How does a small helical protein grip a surface where greasy side chains are interspersed with charges and exposed backbone? It has to cover the nonpolar patches while finding partners for the polar groups it buries. That is the problem posed by this site on a bacterial nucleoside phosphorylase domain-containing protein, where strands, loops and a helix end meet.

Target sequence: MISANAEWGPVRRFFPQAPVAKSPFGEFFSARVGAHAPLFVHGGWGKIDAAASAQYVIDRWAPRLLLNLGTCGGMQGAVERDQIVLAERTVVYDIVELMGDAEEAISDYTTRIDLGWLGSKHPGPVVRSTLVSADRDLAVADIARLRAKYGAVAADWESGAIARVAARNGQKVLILRAVSDLVGSGGGEAYGQPGFFERRSEEIMQGLLRSLPLWLDHCVGRLS

Starting 64-residue minibinder: MPVTDDQKELVFRAAAQDLFIPPDELTDAELDRALELLDRLEAEGYTESVEGLRAFIEERRAAQ

The predicted pose of the binder on its target:
Amino acid sequence: MISANAEWGPVRRFFPQAPVAKSPFGEFFSARVGAHAPLFVHGGWGKIDAAASAQYVIDRWAPRLLLNLGTCGGMQGAVERDQIVLAERTVVYDIVELMGDAEEAISDYTTRIDLGWLGSKHPGPVVRSTLVSADRDLAVADIARLRAKYGAVAADWESGAIARVAARNGQKVLILRAVSDLVGSGGGEAYGQPGFFERRSEEIMQGLLRSLPLWLDHCVGRLS
Amino acid sequence: MPVTDDQKELVFRAAAQDLFIPPDELTDAELDRALELLDRLEAEGYTESVEGLRAFIEERRAAQ
């Protein structure tokens, strides 16, 4: 599953002659990736579309593995640009409960991803850690709190929704998000730079797609 | 007539059968249908991706 338009565009350019079908949420197609022919699905950006499209994929195809590829905003000092975060846990940090227990509301949508099946050896270097998700860009003001409270290293818009839906269905899920930019005390690297996210998304998605044959071989070998 | 989205999906399932549950759900007739749909997709101008998917479907058909 690929969520953002800036992430999907690179996928379509990587497979330019793929016959494309449409779902309610976006395009999908199969293409050869090494020894496999995975289904690529554009799920839409933000938690609403990502949750709905994740459930749609599970119900329609019952995949052995739901794989999310994309970008994330790295927290300066926690990760470096181009590092791949393999999510062990997702936190939805834009849940604001004013009338009840705010911690319980966030805890209800915090997901631990079971990676026991994957083993400790990976096809390439990853940072196994916590991703945080919200329907907004990561703010500098939130970094110290998110790092201290959750051990978070990066943020995105969809991984918490995808992980939550997978958990509710007993669906094996793997979330690989590469750091496109750093956010820190000097602000965000993308601030005031038009097209920065598009260029970084292209570079990130090409790298993930080039590594994907090794990831699929490893994952298929580990699945029962 | 152009290959429909539902017909494309049969081709995708046939090529990725071992990645979906259950991997042996498609019959010989369904795999033969997927190969026919790939011929139609090639006629619509899809070439490189059709050849990649064809190889998987042919290999699976021969193994059944």
């Amino acid at each position: 599953m690929i969520s953002a338009n800036a992430e999907w565009g690179p996928v379509r350019r990587f497979f330019p002659q793929a016959p494309v079908a449409k779902s309610p949420f976006g395009e999908f197609f199969s293409a050869r990736v090494g020894a496999h022919a995975p289904l690529f699905v554009h799920g839409g950006w933000g938690k609403i579309d990502a949750a709905a499209s994740a459930q749609y994929v599970i119900d329609r195809w019952a995949p052995r593995l739901l794989l999310n590829l994309g970008t994330c905003g790295g927290m300066q000092g926690a990760v470096e640009r181009d590092q791949i975060v393999l999510a062990e846990r997702t936190v939805v940090y834009d849940i604001v409960e004013l009338m009840g227990d705010a911690e319980e509301a966030i805890s209800d949508y915090t997901t631990r991803i079971d990676l026991g099946w994957l083993g400790s050896k990976h096809p390439g270097p990853v940072v196994r850690s916590t991703l945080v998700s919200a329907d907004r860009d990561l703010a500098v003001a939130d970094i110290a709190r998110l790092r201290a409270k959750y051990g978070a290293v990066a943020a995105d818009w969809e991984s918490g929704a995808i992980a939550r839906v997978a958990a509710r269905n007993g669906q094996k899920v793997l979330i690989l998000r590469a750091v496109s930019d750093l956010v820190g005390s000097g602000g965000g690297e993308a601030y005031g730079q038009p097209g920065f996210f598009e260029r970084r998304s292209e570079e990130i998605m090409q790298g993930l797609l080039r590594s994907l044959p090794l990831w699929l071989d490893h994952c298929v070998g580990r699945l029962s | 007539m152009p290959v429909t989205d539902d017909q494309k999906e049969l081709v995708f399932r046939a090529a990725a059968q071992d990645l979906f549950i259950p991997p042996d759900e498609l019959t010989d007739a369904e795999l033969d249908r997927a190969l026919e749909l790939l011929d139609r997709l090639e006629a619509e101008g899809y070439t490189e991706s059709v050849e990649g998917l064809r190889a998987f479907i042919e290999e699976r058909r021969a193994a059944q």

Every structure and binding outcome here is computed by a prediction model, not measured.

The binder's first helix lies across the target's strands, the loop after it runs beside target residues 61 to 64, and its other two helices meet neighbouring target loops. All substitutions are in the binder, and each variant is built on, and compared with, the best design so far.

## Variant 1: the tail

Q: Is binding impaired by p.Gln64Ala?

A: Yes, the prediction is that it is badly impaired. The binder's last residue makes no lasting contact with the target as either glutamine or alanine. Binder Lys8 loses its packing against target Val20 and Ala21, but the contacts don't explain why a change in the tail would do that. The starting design stays.

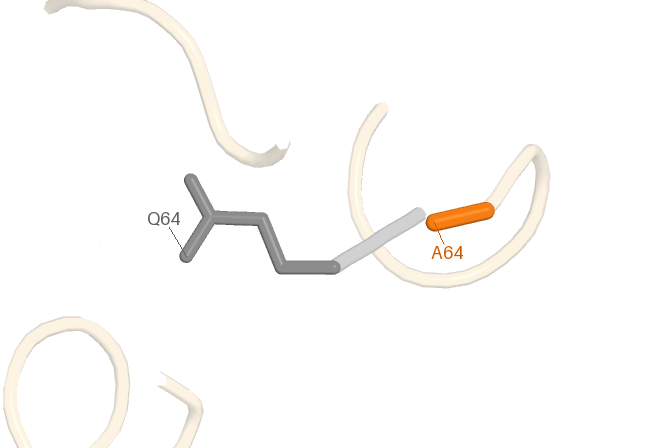
The p.Gln64Ala site, with the old binder overlaid on the new pose and no target residue near enough to draw; close-ups show old side chains gray, new ones orange and target residues blue. Here and below, any dashes link polar atoms that lie close in one sampled model; only those that persist from model to model count as bonds in the text.

## Variant 2: position 46

Q: Should I expect p.Tyr46Arg to leave binding intact, or change it?

A: Expect a large change for the worse. Tyr46, in a binder loop, rests against target Ala18 and Pro19, and with arginine the model cannot place the binder reliably. A ring probably covers this small nonpolar patch better than a flexible, charged chain does. Tyrosine stays.

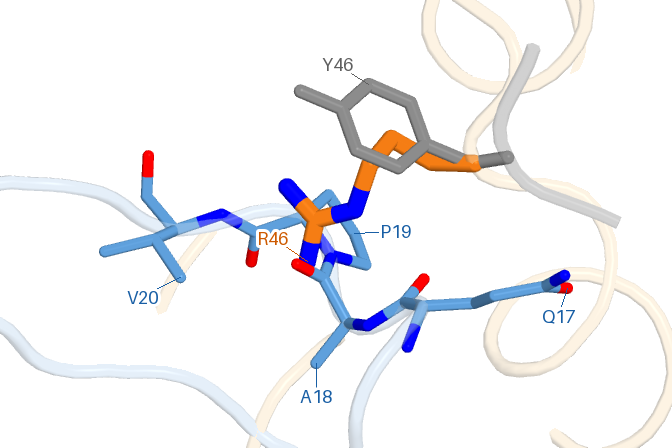
p.Tyr46Arg overlaid on the earlier pose, beside target Gln17, Ala18, Pro19 and Val20.

## Variant 3: positions 12, 20 and 53

Q: Where does the variant with p.Phe12Thr, p.Phe20Met and p.Leu53Tyr stand against the best design so far?

A: Far behind in predicted binding, and it is dropped. Binder Phe12 normally nestles among target Pro19, Phe28, Phe29, Ser30 and Leu39. Binder Phe20 meets target Leu39, Trp61 and Pro63, and binder Leu53 meets target Ser30 and Ala31. No dependable pose emerges. Removing two rings plausibly costs hydrophobic burial, though the substitutions can't be judged separately.

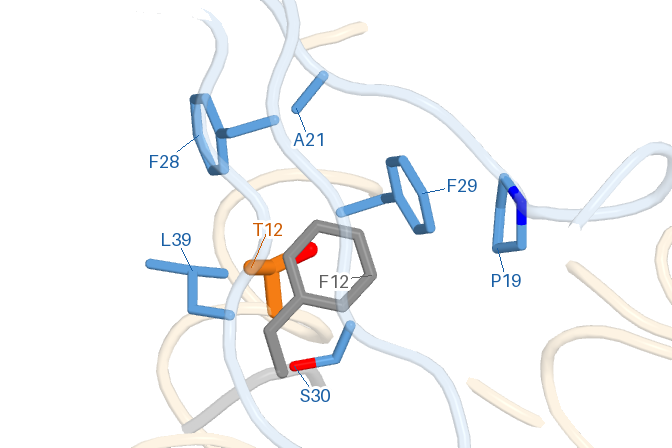
p.Phe12Thr overlaid on the earlier pose, with target Pro19, Phe28, Ser30 and Leu39.

## Variant 4: positions 6, 9 and 53

Q: Do p.Asp6Asn, p.Glu9Arg and p.Leu53Pro strengthen or weaken the complex?

A: They are predicted to weaken it greatly. Binder Glu9 forms a salt bridge with target Arg60 and a hydrogen bond with target Trp61, while binder Asp6 grazes that arginine. The variant's position is uncertain, and it is discarded. Charge repulsion could be responsible, as could a proline disrupting the binder's third helix.

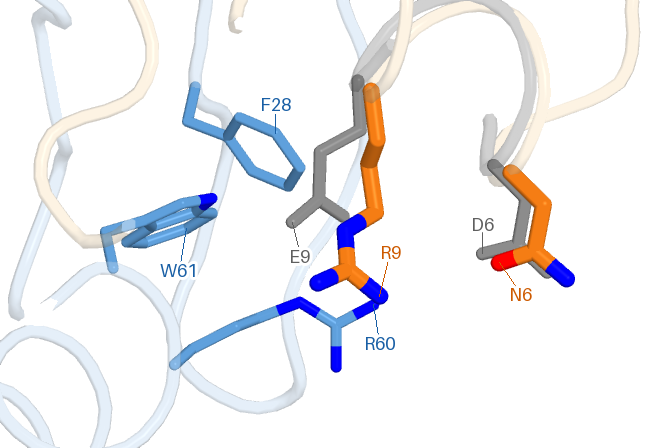
p.Glu9Arg and p.Asp6Asn overlaid on the earlier pose, near target Phe28, Arg60 and Trp61.

## Variant 5: position 8

Q: Does binding suffer with p.Lys8Thr?

A: Yes, severely, according to the model. Lys8 reaches from the binder's first helix along target Pro19, Val20 and Ala21, hydrogen bonding to the Val20 backbone. With threonine, no convincing complex forms. It is probably too short to do the same job, and lysine stays.

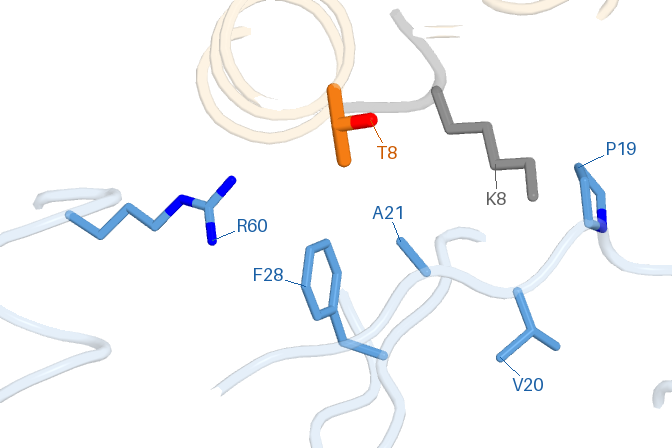
p.Lys8Thr beside target Pro19, Val20 and Ala21.

## Variant 6: positions 46, 48 and 53

Q: Should I expect binding to survive p.Tyr46Met, p.Glu48Ala and p.Leu53Val unchanged?

A: No, expect it to be much worse. The original residues touch target Ala18 and Pro19, Gln17, and Ser30 and Ala31, respectively. Each replacement is smaller, so thinner packing may be why the model finds no trustworthy arrangement. None is kept.

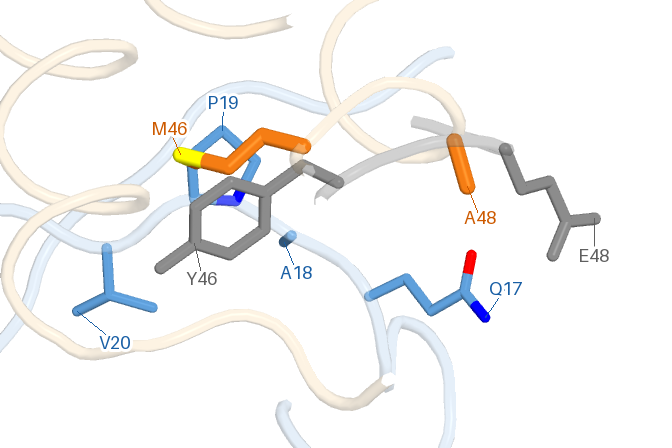
p.Tyr46Met and p.Glu48Ala overlaid on the earlier pose, beside target Gln17, Ala18 and Pro19.

## Variant 7: positions 8, 48 and 53

Q: How does the variant with p.Lys8Met, p.Glu48Pro and p.Leu53Phe compare with the best design so far?

A: Its predicted binding falls far short, its placement is unresolved, and it is set aside. Methionine has much of lysine's length but cannot donate the hydrogen bond to target Val20. Proline may also disturb the binder's third helix, and phenylalanine may crowd target Ser30 and Ala31.

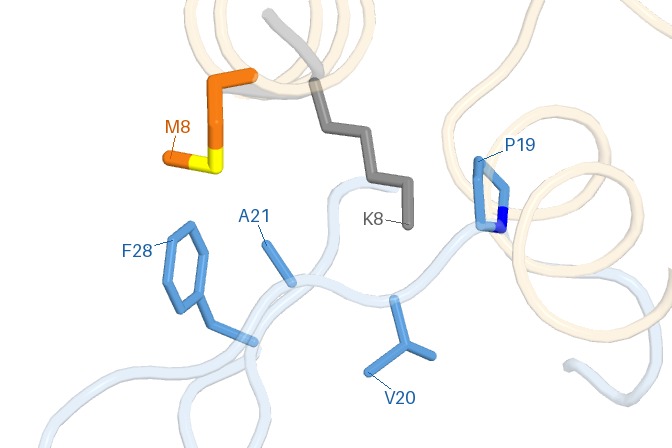
p.Lys8Met overlaid on the earlier pose, near target Pro19, Val20 and Ala21.

## Variant 8: positions 9, 12 and 48

Q: Is the complex stronger or weaker with p.Glu9Lys, p.Phe12Leu and p.Glu48Asp?

A: Much weaker, by prediction, so the starting design remains. Lysine puts a positive charge where the binder paired with target Arg60, leucine offers less surface to target Phe28 and Leu39, and aspartate shortens the reach toward target Gln17. Any of these could contribute to the lack of a credible pose.

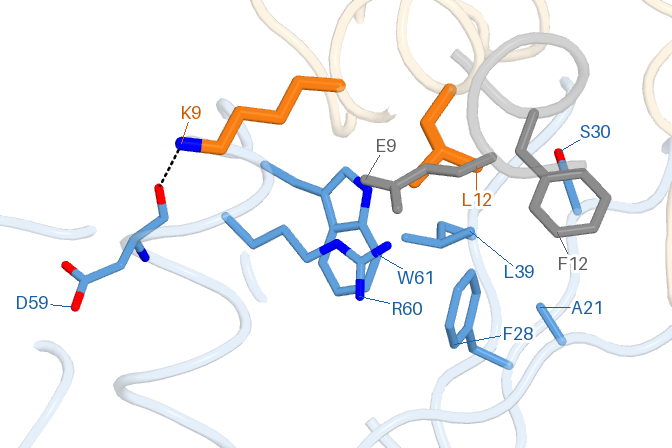
p.Phe12Leu and p.Glu9Lys with target Phe28, Leu39, Arg60 and Trp61.

## Variant 9: positions 9, 23 and 24

Q: Is binding impaired by p.Glu9Asp, p.Pro23Ser and p.Asp24Asn?

A: Not at all; it is predicted to be enhanced. Binder Asp9 keeps the salt bridge to target Arg60, the hydrogen bond to Trp61 and the packing against Phe28 and Trp61, though it no longer lies along Arg60. In the binder's loop, position 23 still makes no regular contact, while Asn24 now brushes target Trp61 and Ala62. Binder Asp18 also gains a hydrogen bond to target His36.

A shorter acid evidently can serve at position 9, but no single substitution can claim the gain. All three go forward in the new best design so far.

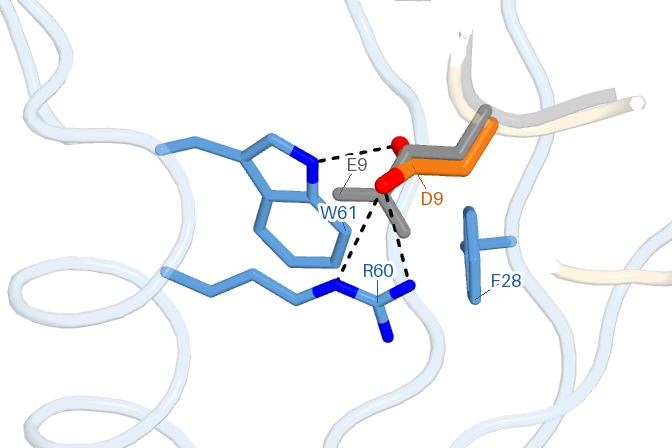
p.Glu9Asp facing target Phe28, Arg60 and Trp61.

## Variant 10: position 21

Q: Should I expect p.Ile21Lys to leave binding as it is, or change it?

A: Expect a change for the better. This binder loop residue keeps its backbone hydrogen bond and packing with target Ala62, and as lysine it also lies against target Pro63 and Arg64. Nearby, binder Phe20 picks up contact with target Leu39, and binder Asn24 settles against target Trp61.

With an arginine as its neighbour, lysine probably helps through its long, flexible carbon chain rather than its charge. It joins the best design so far.

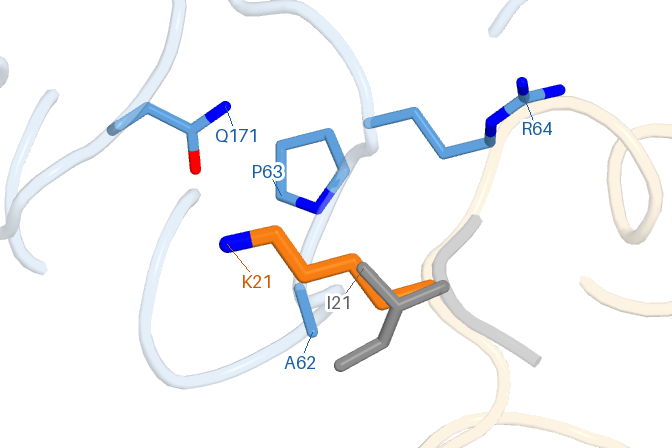
p.Ile21Lys alongside target Ala62, Pro63 and Arg64.

## Variant 11: positions 12, 13 and 18

Q: Where do p.Phe12Tyr, p.Arg13Leu and p.Asp18Ser leave the binder relative to the best design so far?

A: Far behind in modelled binding. Binder Tyr12 gains hydrogen bonds to the backbone of target Pro19 and Val20, but its own backbone loses one to target Ser30. Binder Leu13 only skims target Trp61, where arginine made firm contact. Binder Ser18 gives up hydrogen bonds to target His36 and Arg64, and binder Lys21 loses touch with target Pro63 and Arg64.

The losses seem to outweigh the new bonds, and the variant is dropped.

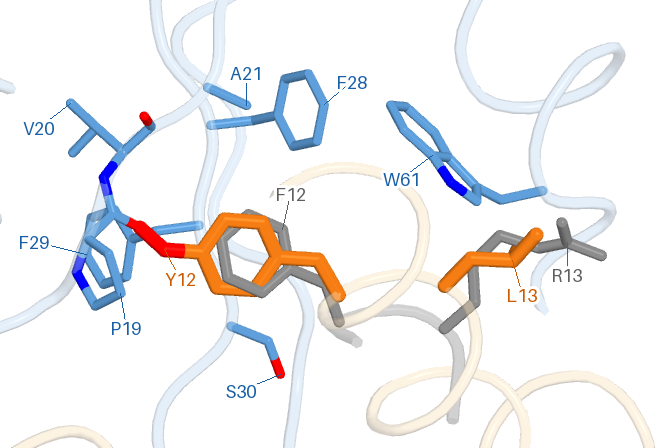
p.Phe12Tyr and p.Arg13Leu with target Pro19, Val20, Phe28, Ser30 and Trp61.

## Variant 12: positions 5, 12 and 16

Q: Do p.Asp5Glu, p.Phe12Trp and p.Ala16Phe tighten or loosen the complex?

A: They loosen it sharply in the prediction, leaving no reliable pose, and are rejected. Binder Asp5 hydrogen bonds to the backbone of target Lys22, and binder Ala16 sits just within reach of target Ser30, Ala37 and Leu39. All three replacements are larger, and bulky rings at both 12 and 16 may overfill the space.

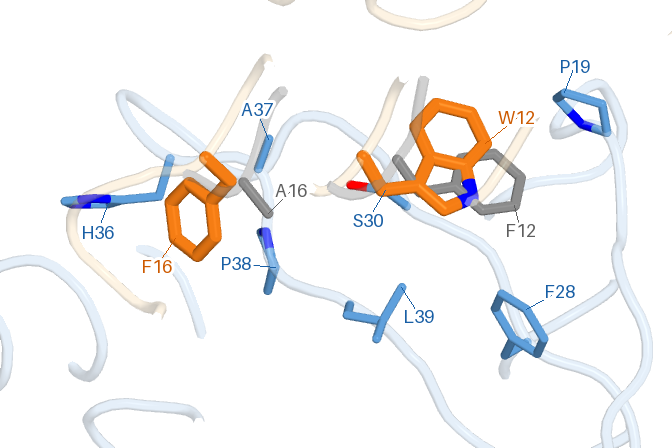
p.Phe12Trp and p.Ala16Phe near target Phe28, Ser30, Ala37 and Leu39.

## Variant 13: position 8

Q: Does p.Lys8Arg impair binding?

A: No, predicted binding is about the same. Arginine keeps the hydrogen bond to the target's Val20 backbone and the contact with Pro19. It loses target Ala21, while binder Phe12 gains target Val20. Set beside the threonine result, this suggests that a long hydrogen bond donor suits the position. With no clear gain, lysine stays.

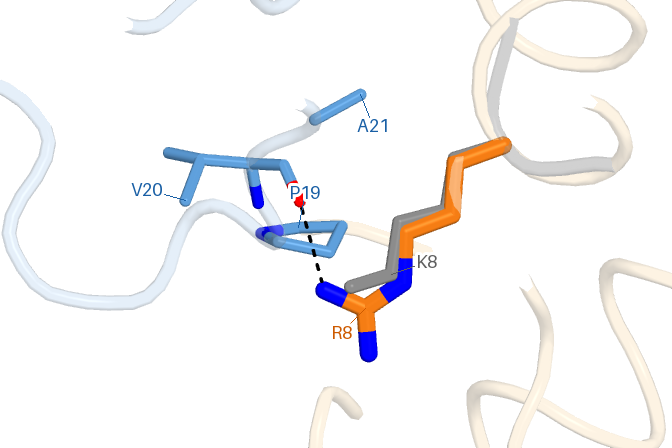
p.Lys8Arg beside target Pro19, Val20 and Ala21.

## Variant 14: positions 15, 41 and 56

Q: Should I expect p.Ala15Ile, p.Leu41Phe and p.Phe56Ala to alter binding?

A: Yes, expect it to be far worse. Binder Ala15 grazes target Ala37, binder Leu41 touches target Pro19, and binder Phe56 lies against target Arg32, Ala35, His36 and Ala37. The model cannot settle on a complex, perhaps because bulk is added in snug places and removed from a broad contact. None is carried forward.

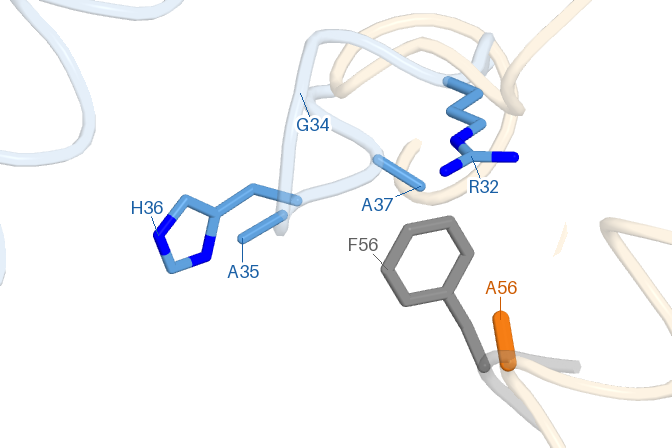
p.Phe56Ala overlaid on the earlier pose, by target Arg32, Ala35, His36 and Ala37.

## Variant 15: positions 8, 18 and 56

Q: How does the variant with p.Lys8Ile, p.Asp18Leu and p.Phe56Tyr stand against the best design so far?

A: It trails by a wide margin in predicted binding, and is discarded. Isoleucine and leucine cannot make the side-chain hydrogen bonds to target Val20 and His36, while tyrosine adds a hydroxyl near the target's Arg32 loop. The pose is uncertain, so the blame cannot be divided.

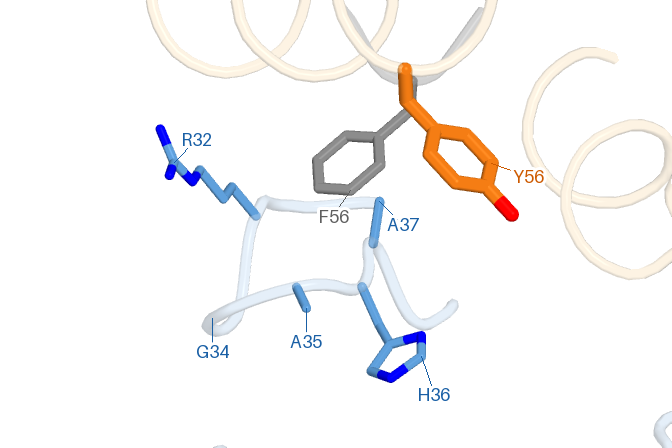
p.Phe56Tyr overlaid on the earlier pose, by target Arg32, Ala35, His36 and Ala37.

## What this target wants

The best design overall is variant 10, carrying p.Glu9Asp, p.Ile21Lys, p.Pro23Ser and p.Asp24Asn. It is predicted to bind far better than the start, with a confidently modelled interface.

Final sequence: MPVTDDQKDLVFRAAAQDLFKPSNELTDAELDRALELLDRLEAEGYTESVEGLRAFIEERRAAQ

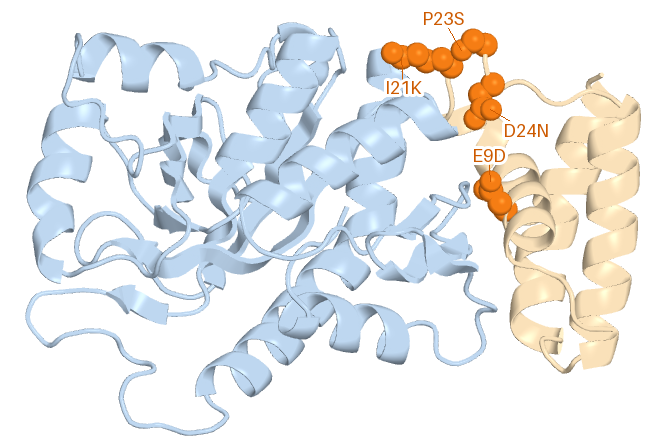
The final complex, with the target pale blue, the binder pale orange and side chains that differ from the start as orange spheres.

The predictions favor a nonpolar core of binder Phe12 and Phe20 over target Phe28, Leu39 and Trp61. Binder Leu41 and Tyr46 cover target Pro19, and binder Leu53 and Phe56 cover the target stretch from Ser30 to Ala37. Of these, only Tyr46 is tested alone.

Around that core, they favor well-placed polar groups on the binder: a long donor at 8 for the target's Val20 backbone, acids at 6 and 9 for target Arg60, and Asp18 for target His36. The binder's loop does best with lysine at 21 along target Ala62 to Arg64, while Asn24 hydrogen bonds to the target's Trp61 backbone.

They disfavor threonine at 8, arginine at 46 and, for unclear reasons, alanine at 64. Less certainly, since these changes come in groups, they argue against positive charge at 9, resizing the core side chains, proline in the third helix and giving up the acid at 18.